Designing a minibinder for ribosomal protein L7/L12

Our target is ribosomal protein L7/L12 from Pseudomonas mandelii.

Target sequence: MNLTPEQLSTLSPKELETLLLLEELEALSKAKENLPKSNIHLEEVGSNKVSVIKSLRMLTEMEMSLTDAKNLVDRAPTVVLTVPTEEAEKAKIELEAAGAKVSIKSV

Starting binder: SFLSPEAIKRAIESVEAVADLYKTDDYPRQDFLDLLKDDAASPEEFEFYKELFEEVIKEIDAQ

Backbone model:
Amino acid sequence: MNLTPEQLSTLSPKELETLLLLEELEALSKAKENLPKSNIHLEEVGSNKVSVIKSLRMLTEMEMSLTDAKNLVDRAPTVVLTVPTEEAEKAKIELEAAGAKVSIKSV
Amino acid sequence: SFLSPEAIKRAIESVEAVADLYKTDDYPRQDFLDLLKDDAASPEEFEFYKELFEEVIKEIDAQ
């Protein structure tokens, strides 16, 4: 957002609030990109491959298709996710609850 | 009504993935249906997924 002070002075209070919110969201997005990352390693699928596939898709908020998740799980042992390090333990717990053996490694 | 060509292609790909799981694993049929439901964009798509899955399972079971 590259508005001059004069351009900013022409905005209504509501427009200024919206602009400031958008700038805050932009800054948060940049900060998220710079967070330390960890790789989630699927070491063993376990006895319930369907549950592991479902959990993996939920962790990606369904951005991973069913076909992609199934193919990825079939490649185990493999890296299945790269997430911010602060989120890595939750991902491991959810995959282990589905029956998988999982490890976390810093990127 | 009719599904789009893209929806039909997506259904075939998803059912094929589930069929591969069915061939190799002994899970309740509902588990496979749950995976397909999560993949369907509408109830109409899901009914098509179910019909296709049932036909594929029947073929696999006949082998």

Every structure and binding effect here is a model prediction, and none is an experimental finding.

Step 1. We begin with D25->Y and D39->E, and predicted affinity comes out even with the template, our best design so far. In the binder's loop, D25 has no steady contact, while tyrosine rests against the target's K49. In helix 2, glutamate keeps D39's salt bridge to the target's R57, and also packs against L66 and hydrogen-bonds to its backbone. The extra contacts bring no net gain, so we keep the starting design.

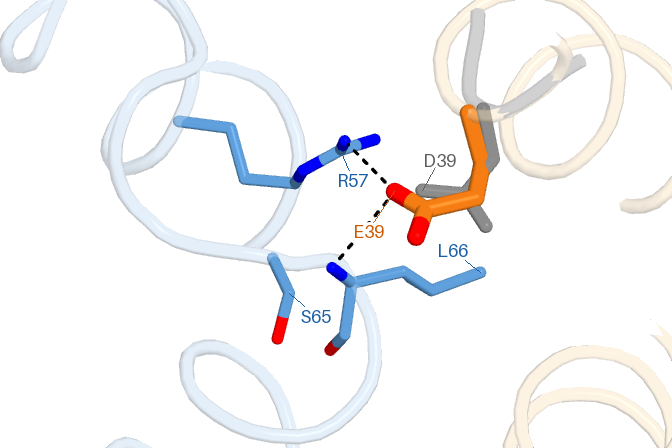
D39->E beside the target's R57, S65 and L66, with the old side chain in gray, the new one in orange and target residues in blue. In every panel, a dashed line is a polar contact in that particular model; some don't hold up in repeat predictions, and the text doesn't count them.

Step 2. For L35->P, the prediction is a looser binder than the template. The helix 2 leucine lies against the target's V50, K54 and L66, and the proline variant cannot be placed with confidence. Proline probably both removes that greasy contact and disturbs the helix. Leucine stays.

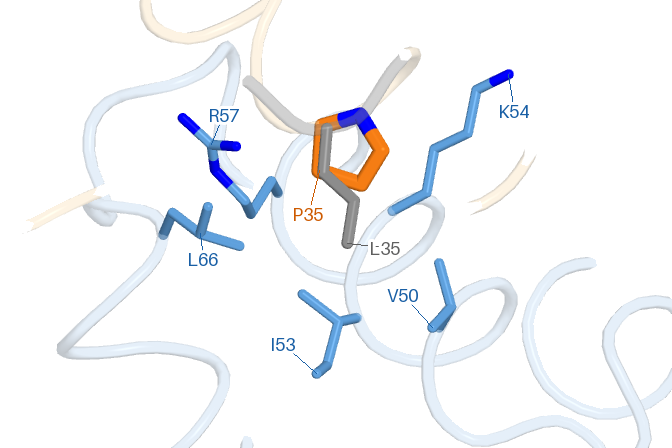
L35->P with the target's V50, I53, K54, R57 and L66.

Step 3. Introduced into this binder, D39->H is a setback for predicted binding. Aspartate pairs with the target's R57, whereas histidine yields no reliable bound structure. Since glutamate was tolerated, the missing negative charge is a likely cause. We keep D39.

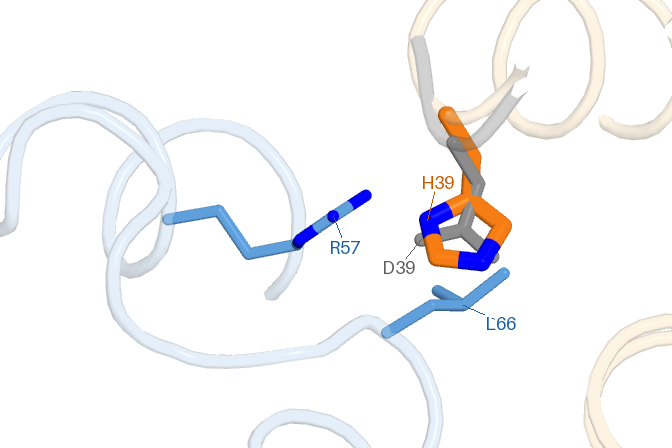
D39->H, laid onto the template's pose, with the target's R57 and L66.

Step 4. With L35->W and D39->Y together, computed affinity falls behind the template. Large aromatic rings replace both the leucine on the target's V50, K54 and L66 and the acid on R57, and the binding position becomes uncertain. Either mutation could be responsible, and we keep neither.

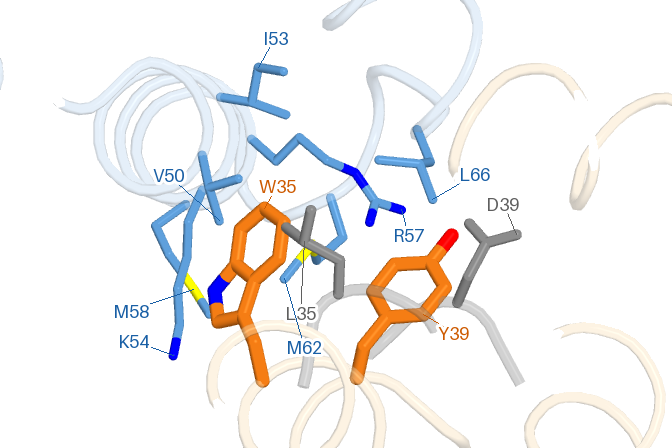
L35->W and D39->Y, laid onto the template's pose, with the target's V50, I53, K54, R57, M58, M62 and L66.

Step 5. The model puts L36->F about level with the template. This helix 2 leucine only grazes the target's L66, while phenylalanine packs against it. The binder's S14 and A17 also gain contacts, but its L21 loses the target's I53. These shifts may cancel, and the template stands.

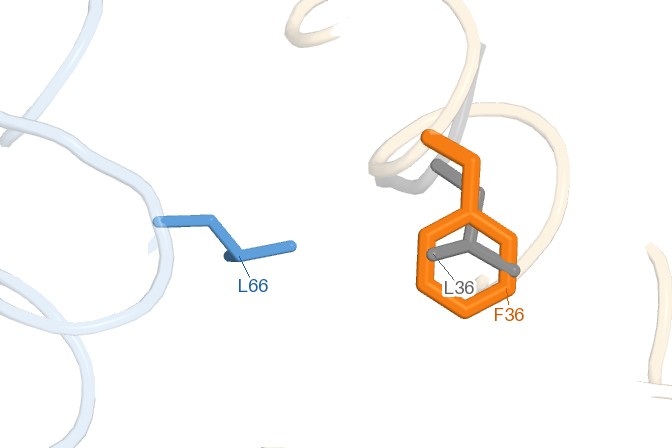
L36->F beside the target's L66.

Step 6. E6->K is an improvement for predicted binding. Neither the glutamate nor the lysine at this helix 1 position touches the target steadily, so contacts do not explain the gain. A longer-range effect of reversing the charge is only a guess. K6 goes into the template.

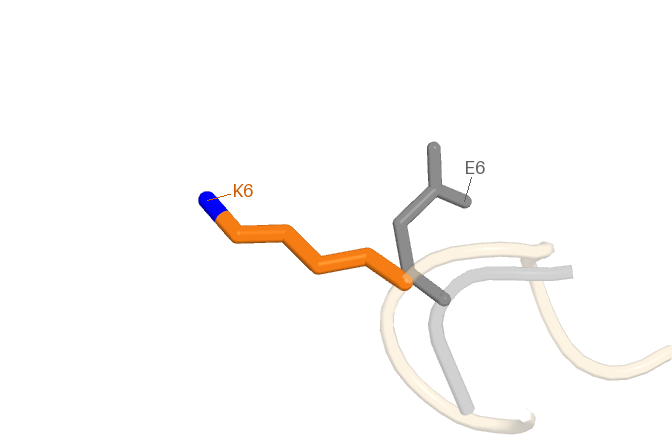
E6->K, with no target residue close enough to be drawn.

Step 7. The predicted affinity of E13->D comes out even with the new template. This helix 1 residue hydrogen-bonds to the target's T67 through its own backbone, before and after. That is presumably why shortening the side chain matters little. We keep E13.

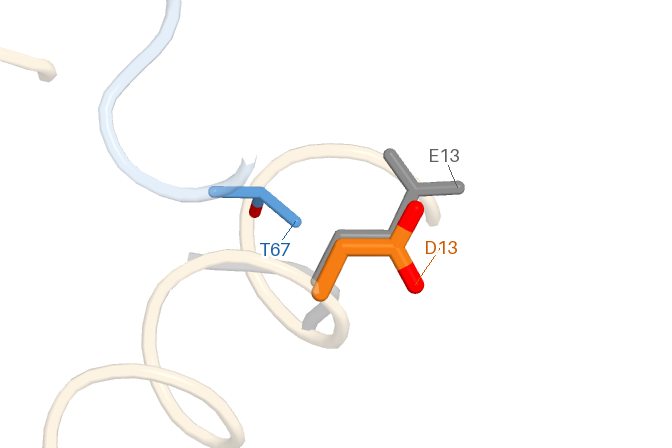
E13->D beside the target's T67.

Step 8. D38->E is expected to bind more loosely than the template. In helix 2, aspartate sits against the target's M62, and the longer glutamate trades that contact for a salt bridge with K54. An exposed ion pair competes with water and may be worth less than the packing it replaces. D38 stays.

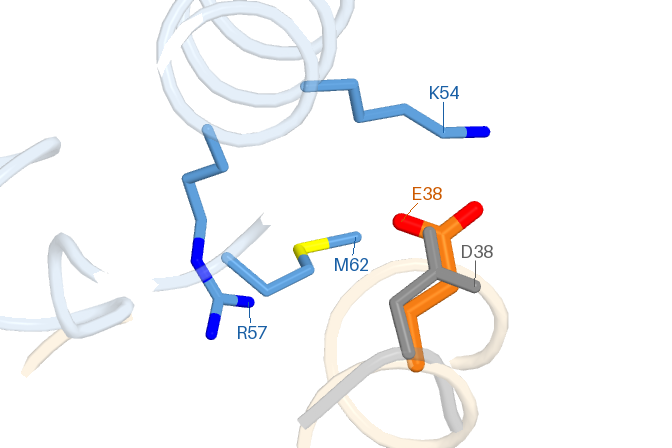
D38->E with the target's K54, R57 and M62.

Step 9. Introduced together, V18->A and D25->Q improve predicted binding. Position 18, in helix 1, only brushes the target's L66 either way. In the loop, where aspartate had no steady partner, glutamine hydrogen-bonds to the backbone of the target's K49 and packs against K49 and V50. Nearby, the binder's Y27 gives up the target's N48 and the K49 backbone, and bonds to S51. The binder's A17 shifts from the target's K70 to L66, and its D20 now packs against K70. Glutamine offers the more visible explanation, but we cannot divide the credit. Both mutations join the template.

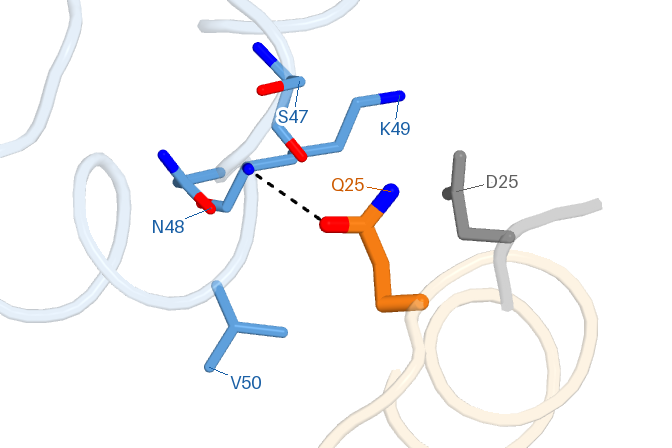
D25->Q with the target's S47, N48, K49 and V50.

Step 10. With L21->Q and D39->L, modelled affinity comes out far behind the template. L21, in helix 1, nestles among the target's K49, I53 and K70. D39 by now holds R57, packs against S65 and L66, and bonds to the L66 backbone. We have made a greasy position polar and a charged one greasy, and no trustworthy complex emerges. Either could do the damage, so both are dropped.

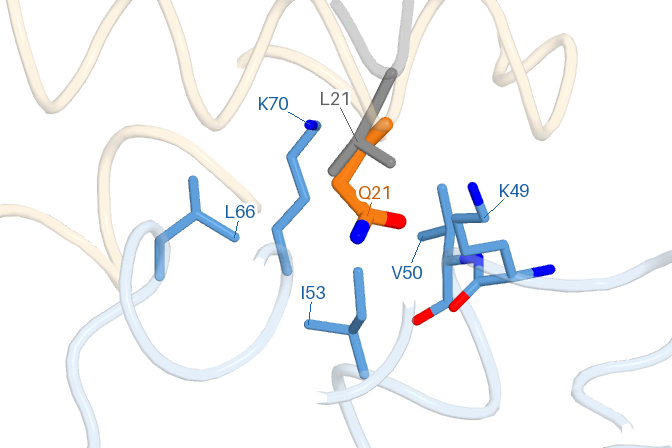
L21->Q, laid onto the template's pose, with the target's K49, V50, I53, L66 and K70.

Step 11. For F32->Y, the prediction is a binder on par with the template. The helix 2 phenylalanine leans on the target's V50, which tyrosine hardly reaches. This contact seems to tolerate some loosening, but the hydroxyl adds no evident benefit. F32 remains.

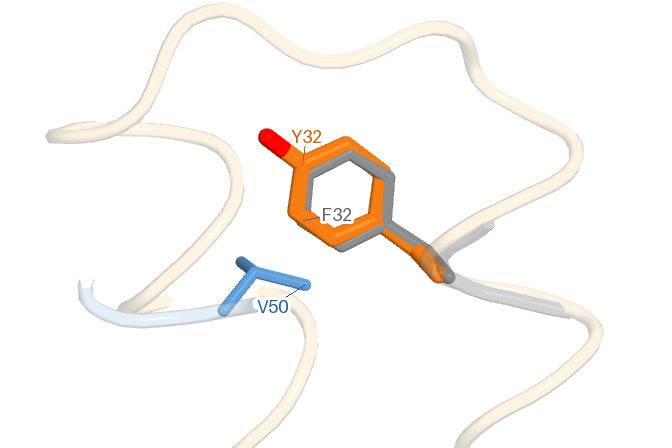
F32->Y beside the target's V50.

Step 12. On its own, L35->W is a large setback for predicted binding. In this template, leucine packs against the target's K54 and L66, and its backbone hydrogen-bonds to R57. With tryptophan, the model finds no convincing way to dock the binder. The ring is probably too bulky for this space, and we retain leucine.

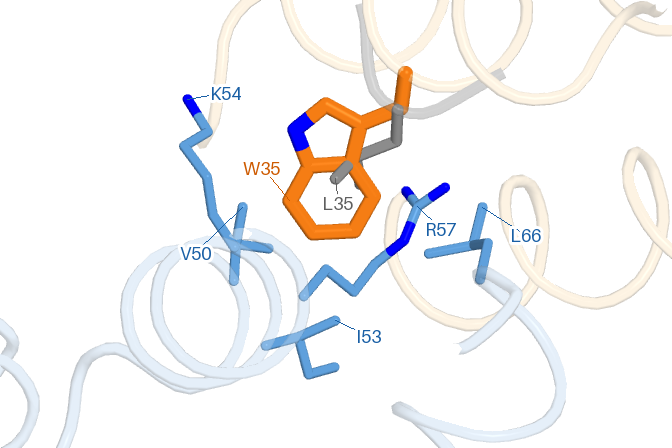
L35->W with the target's V50, I53, K54, R57 and L66.

Step 13. The computed affinity of Y27->M comes out even with the template. The loop tyrosine touches the target's V50 and hydrogen-bonds to S51. Methionine keeps V50 and trades S51 for packing on N48, while the binder's D31 loses its salt bridge to the target's K54. The ring looks dispensable, but the template is unchanged.

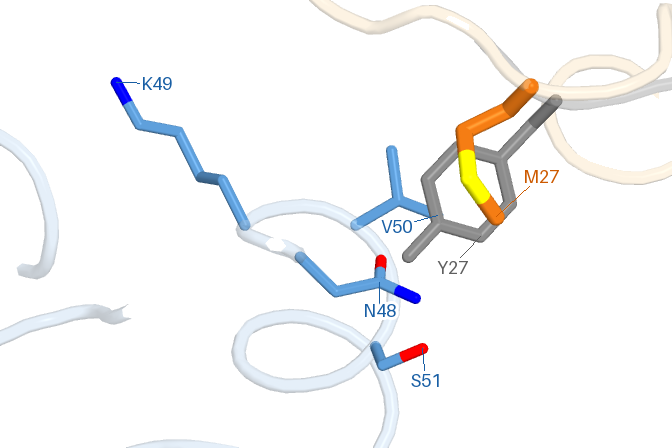
Y27->M with the target's N48, K49, V50 and S51.

Step 14. A17->R is predicted to bind far more loosely than the template. This helix 1 alanine sits against the target's L66, and arginine leaves the binder without a dependable placement. A long side chain likely has no room here, and its charge may also sit badly near the target's K70. Alanine stays.

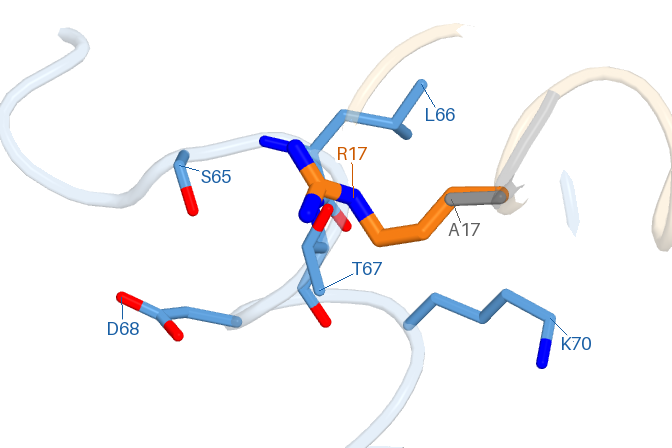
A17->R, laid onto the template's pose, with the target's S65, L66, T67, D68 and K70.

Step 15. Introduced alone, L21->W is a major setback for expected binding. Leucine fits between the target's I53 and the hydrocarbon stems of K49 and K70, while the tryptophan variant has no well-defined bound position. Both side chains are hydrophobic, so size and shape are the likely problem. We keep L21.

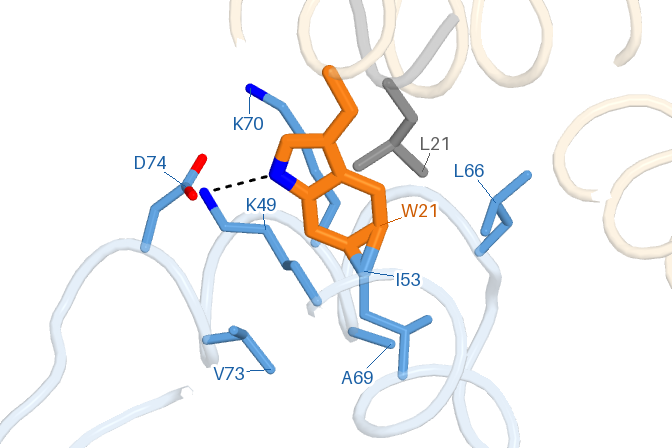
L21->W with the target's K49, I53, L66, A69, K70, V73 and D74.

Step 16. For A17->I, predicted affinity lands far behind the template. Alanine's contact with the target's L66 again gives way to an uncertain complex. Isoleucine is uncharged, so what it shares with arginine is extra bulk, which suggests that the helix needs to lie very close here. A17 remains.

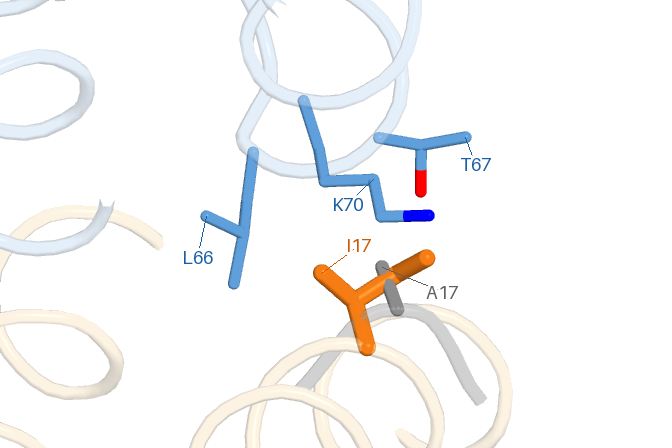
A17->I with the target's L66, T67 and K70.

Step 17. For Y27->Q, the model predicts a tighter binder than the template. Glutamine drops tyrosine's hydrogen bond to the target's S51 and packs against N48 and V50. Elsewhere, the binder's L35 regains the target's V50, while D31 loses K54 and D39 loses S65. Methionine touched the same residues from this position without a gain, so contacts explain little, though a polar amide may better suit this loop. Q27 enters the template.

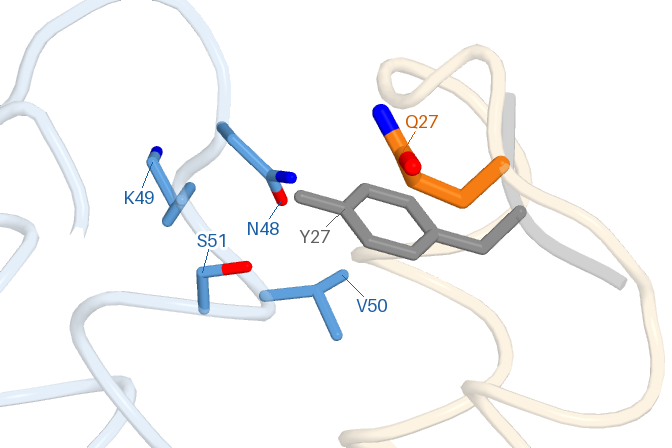
Y27->Q with the target's N48, K49, V50 and S51.

Step 18. Introduced into this newer template, E13->D is neutral for predicted binding. The backbone hydrogen bond to the target's T67 survives, as in step 7, and either acid seems to serve. We leave E13 in place.

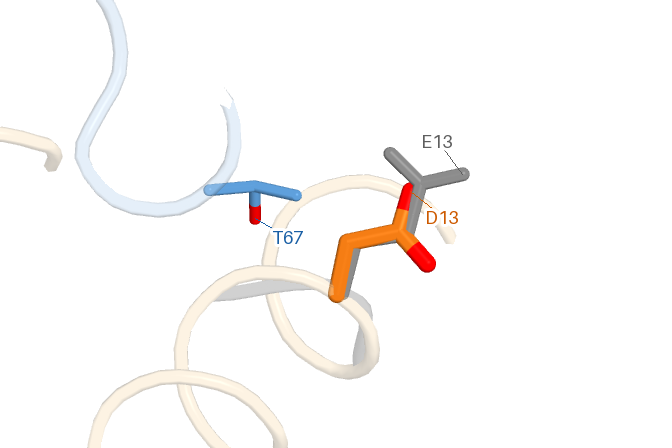
E13->D in the updated template, beside the target's T67.

Step 19. With L3->F and S14->A, computed affinity comes out even with the template. Position 3, in the binder's opening loop, has no steady contact either way, and position 14, in helix 1, still only skims the target's L66 and T67. The binder's D39 adds packing against the target's R57, without a net benefit. Neither mutation is kept.

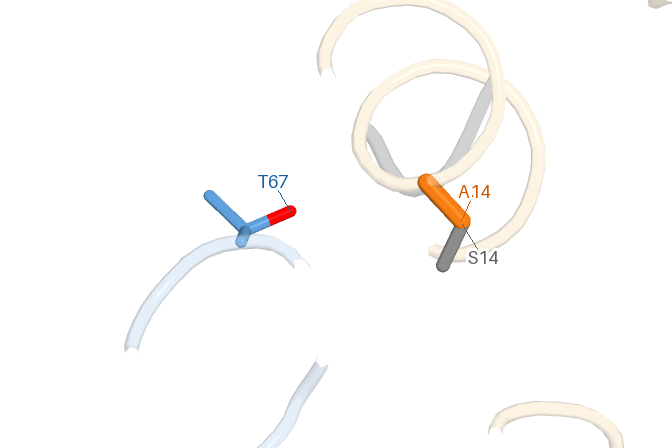
S14->A beside the target's T67.

The best design overall is the template from step 17, carrying E6->K, V18->A, D25->Q and Y27->Q. It is predicted to bind far better than the starting design, with a confidently modelled interface.

Final binder: SFLSPKAIKRAIESVEAAADLYKTQDQPRQDFLDLLKDDAASPEEFEFYKELFEEVIKEIDAQ

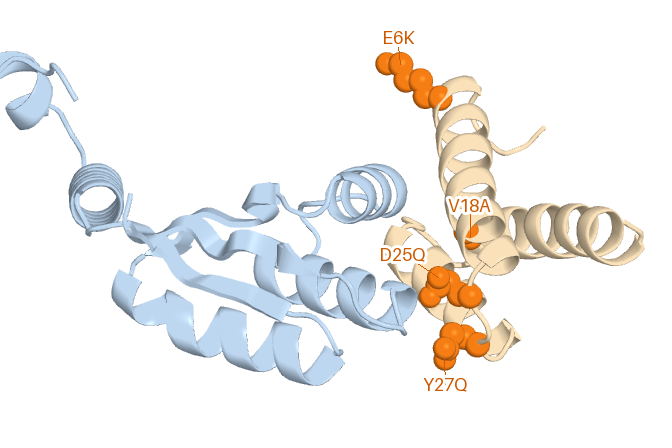
The final complex, with the target in pale blue, the binder in pale orange and side chains that differ from the start as orange spheres.

So what does this target want? The predictions favor closely fitted nonpolar side chains over its V50, I53 and L66: a tiny alanine at binder position 17 and leucines at 21 and 35. Phenylalanine at 32 adds contact with V50, though tyrosine is tolerated.

Around that core, they favor acids facing the target's basic residues, with D20 on K70 and D39 on R57. Glutamate also appears acceptable at 39, while 38 prefers the shorter aspartate against the target's M62. Binder position 13 holds the target's T67 through its backbone and takes either acid.

In the binder's loop, the predictions favor glutamines at 25 and 27, along the target's N48, K49 and V50, although Q25 was only tested together with A18. They also favor K6, for reasons the contacts do not reveal.

They argue against bulk at 17, tryptophan at 21 or 35, proline at 35 and giving up the acid at 39. An added contact does not by itself improve predicted binding, and the fit at the central positions appears to matter most.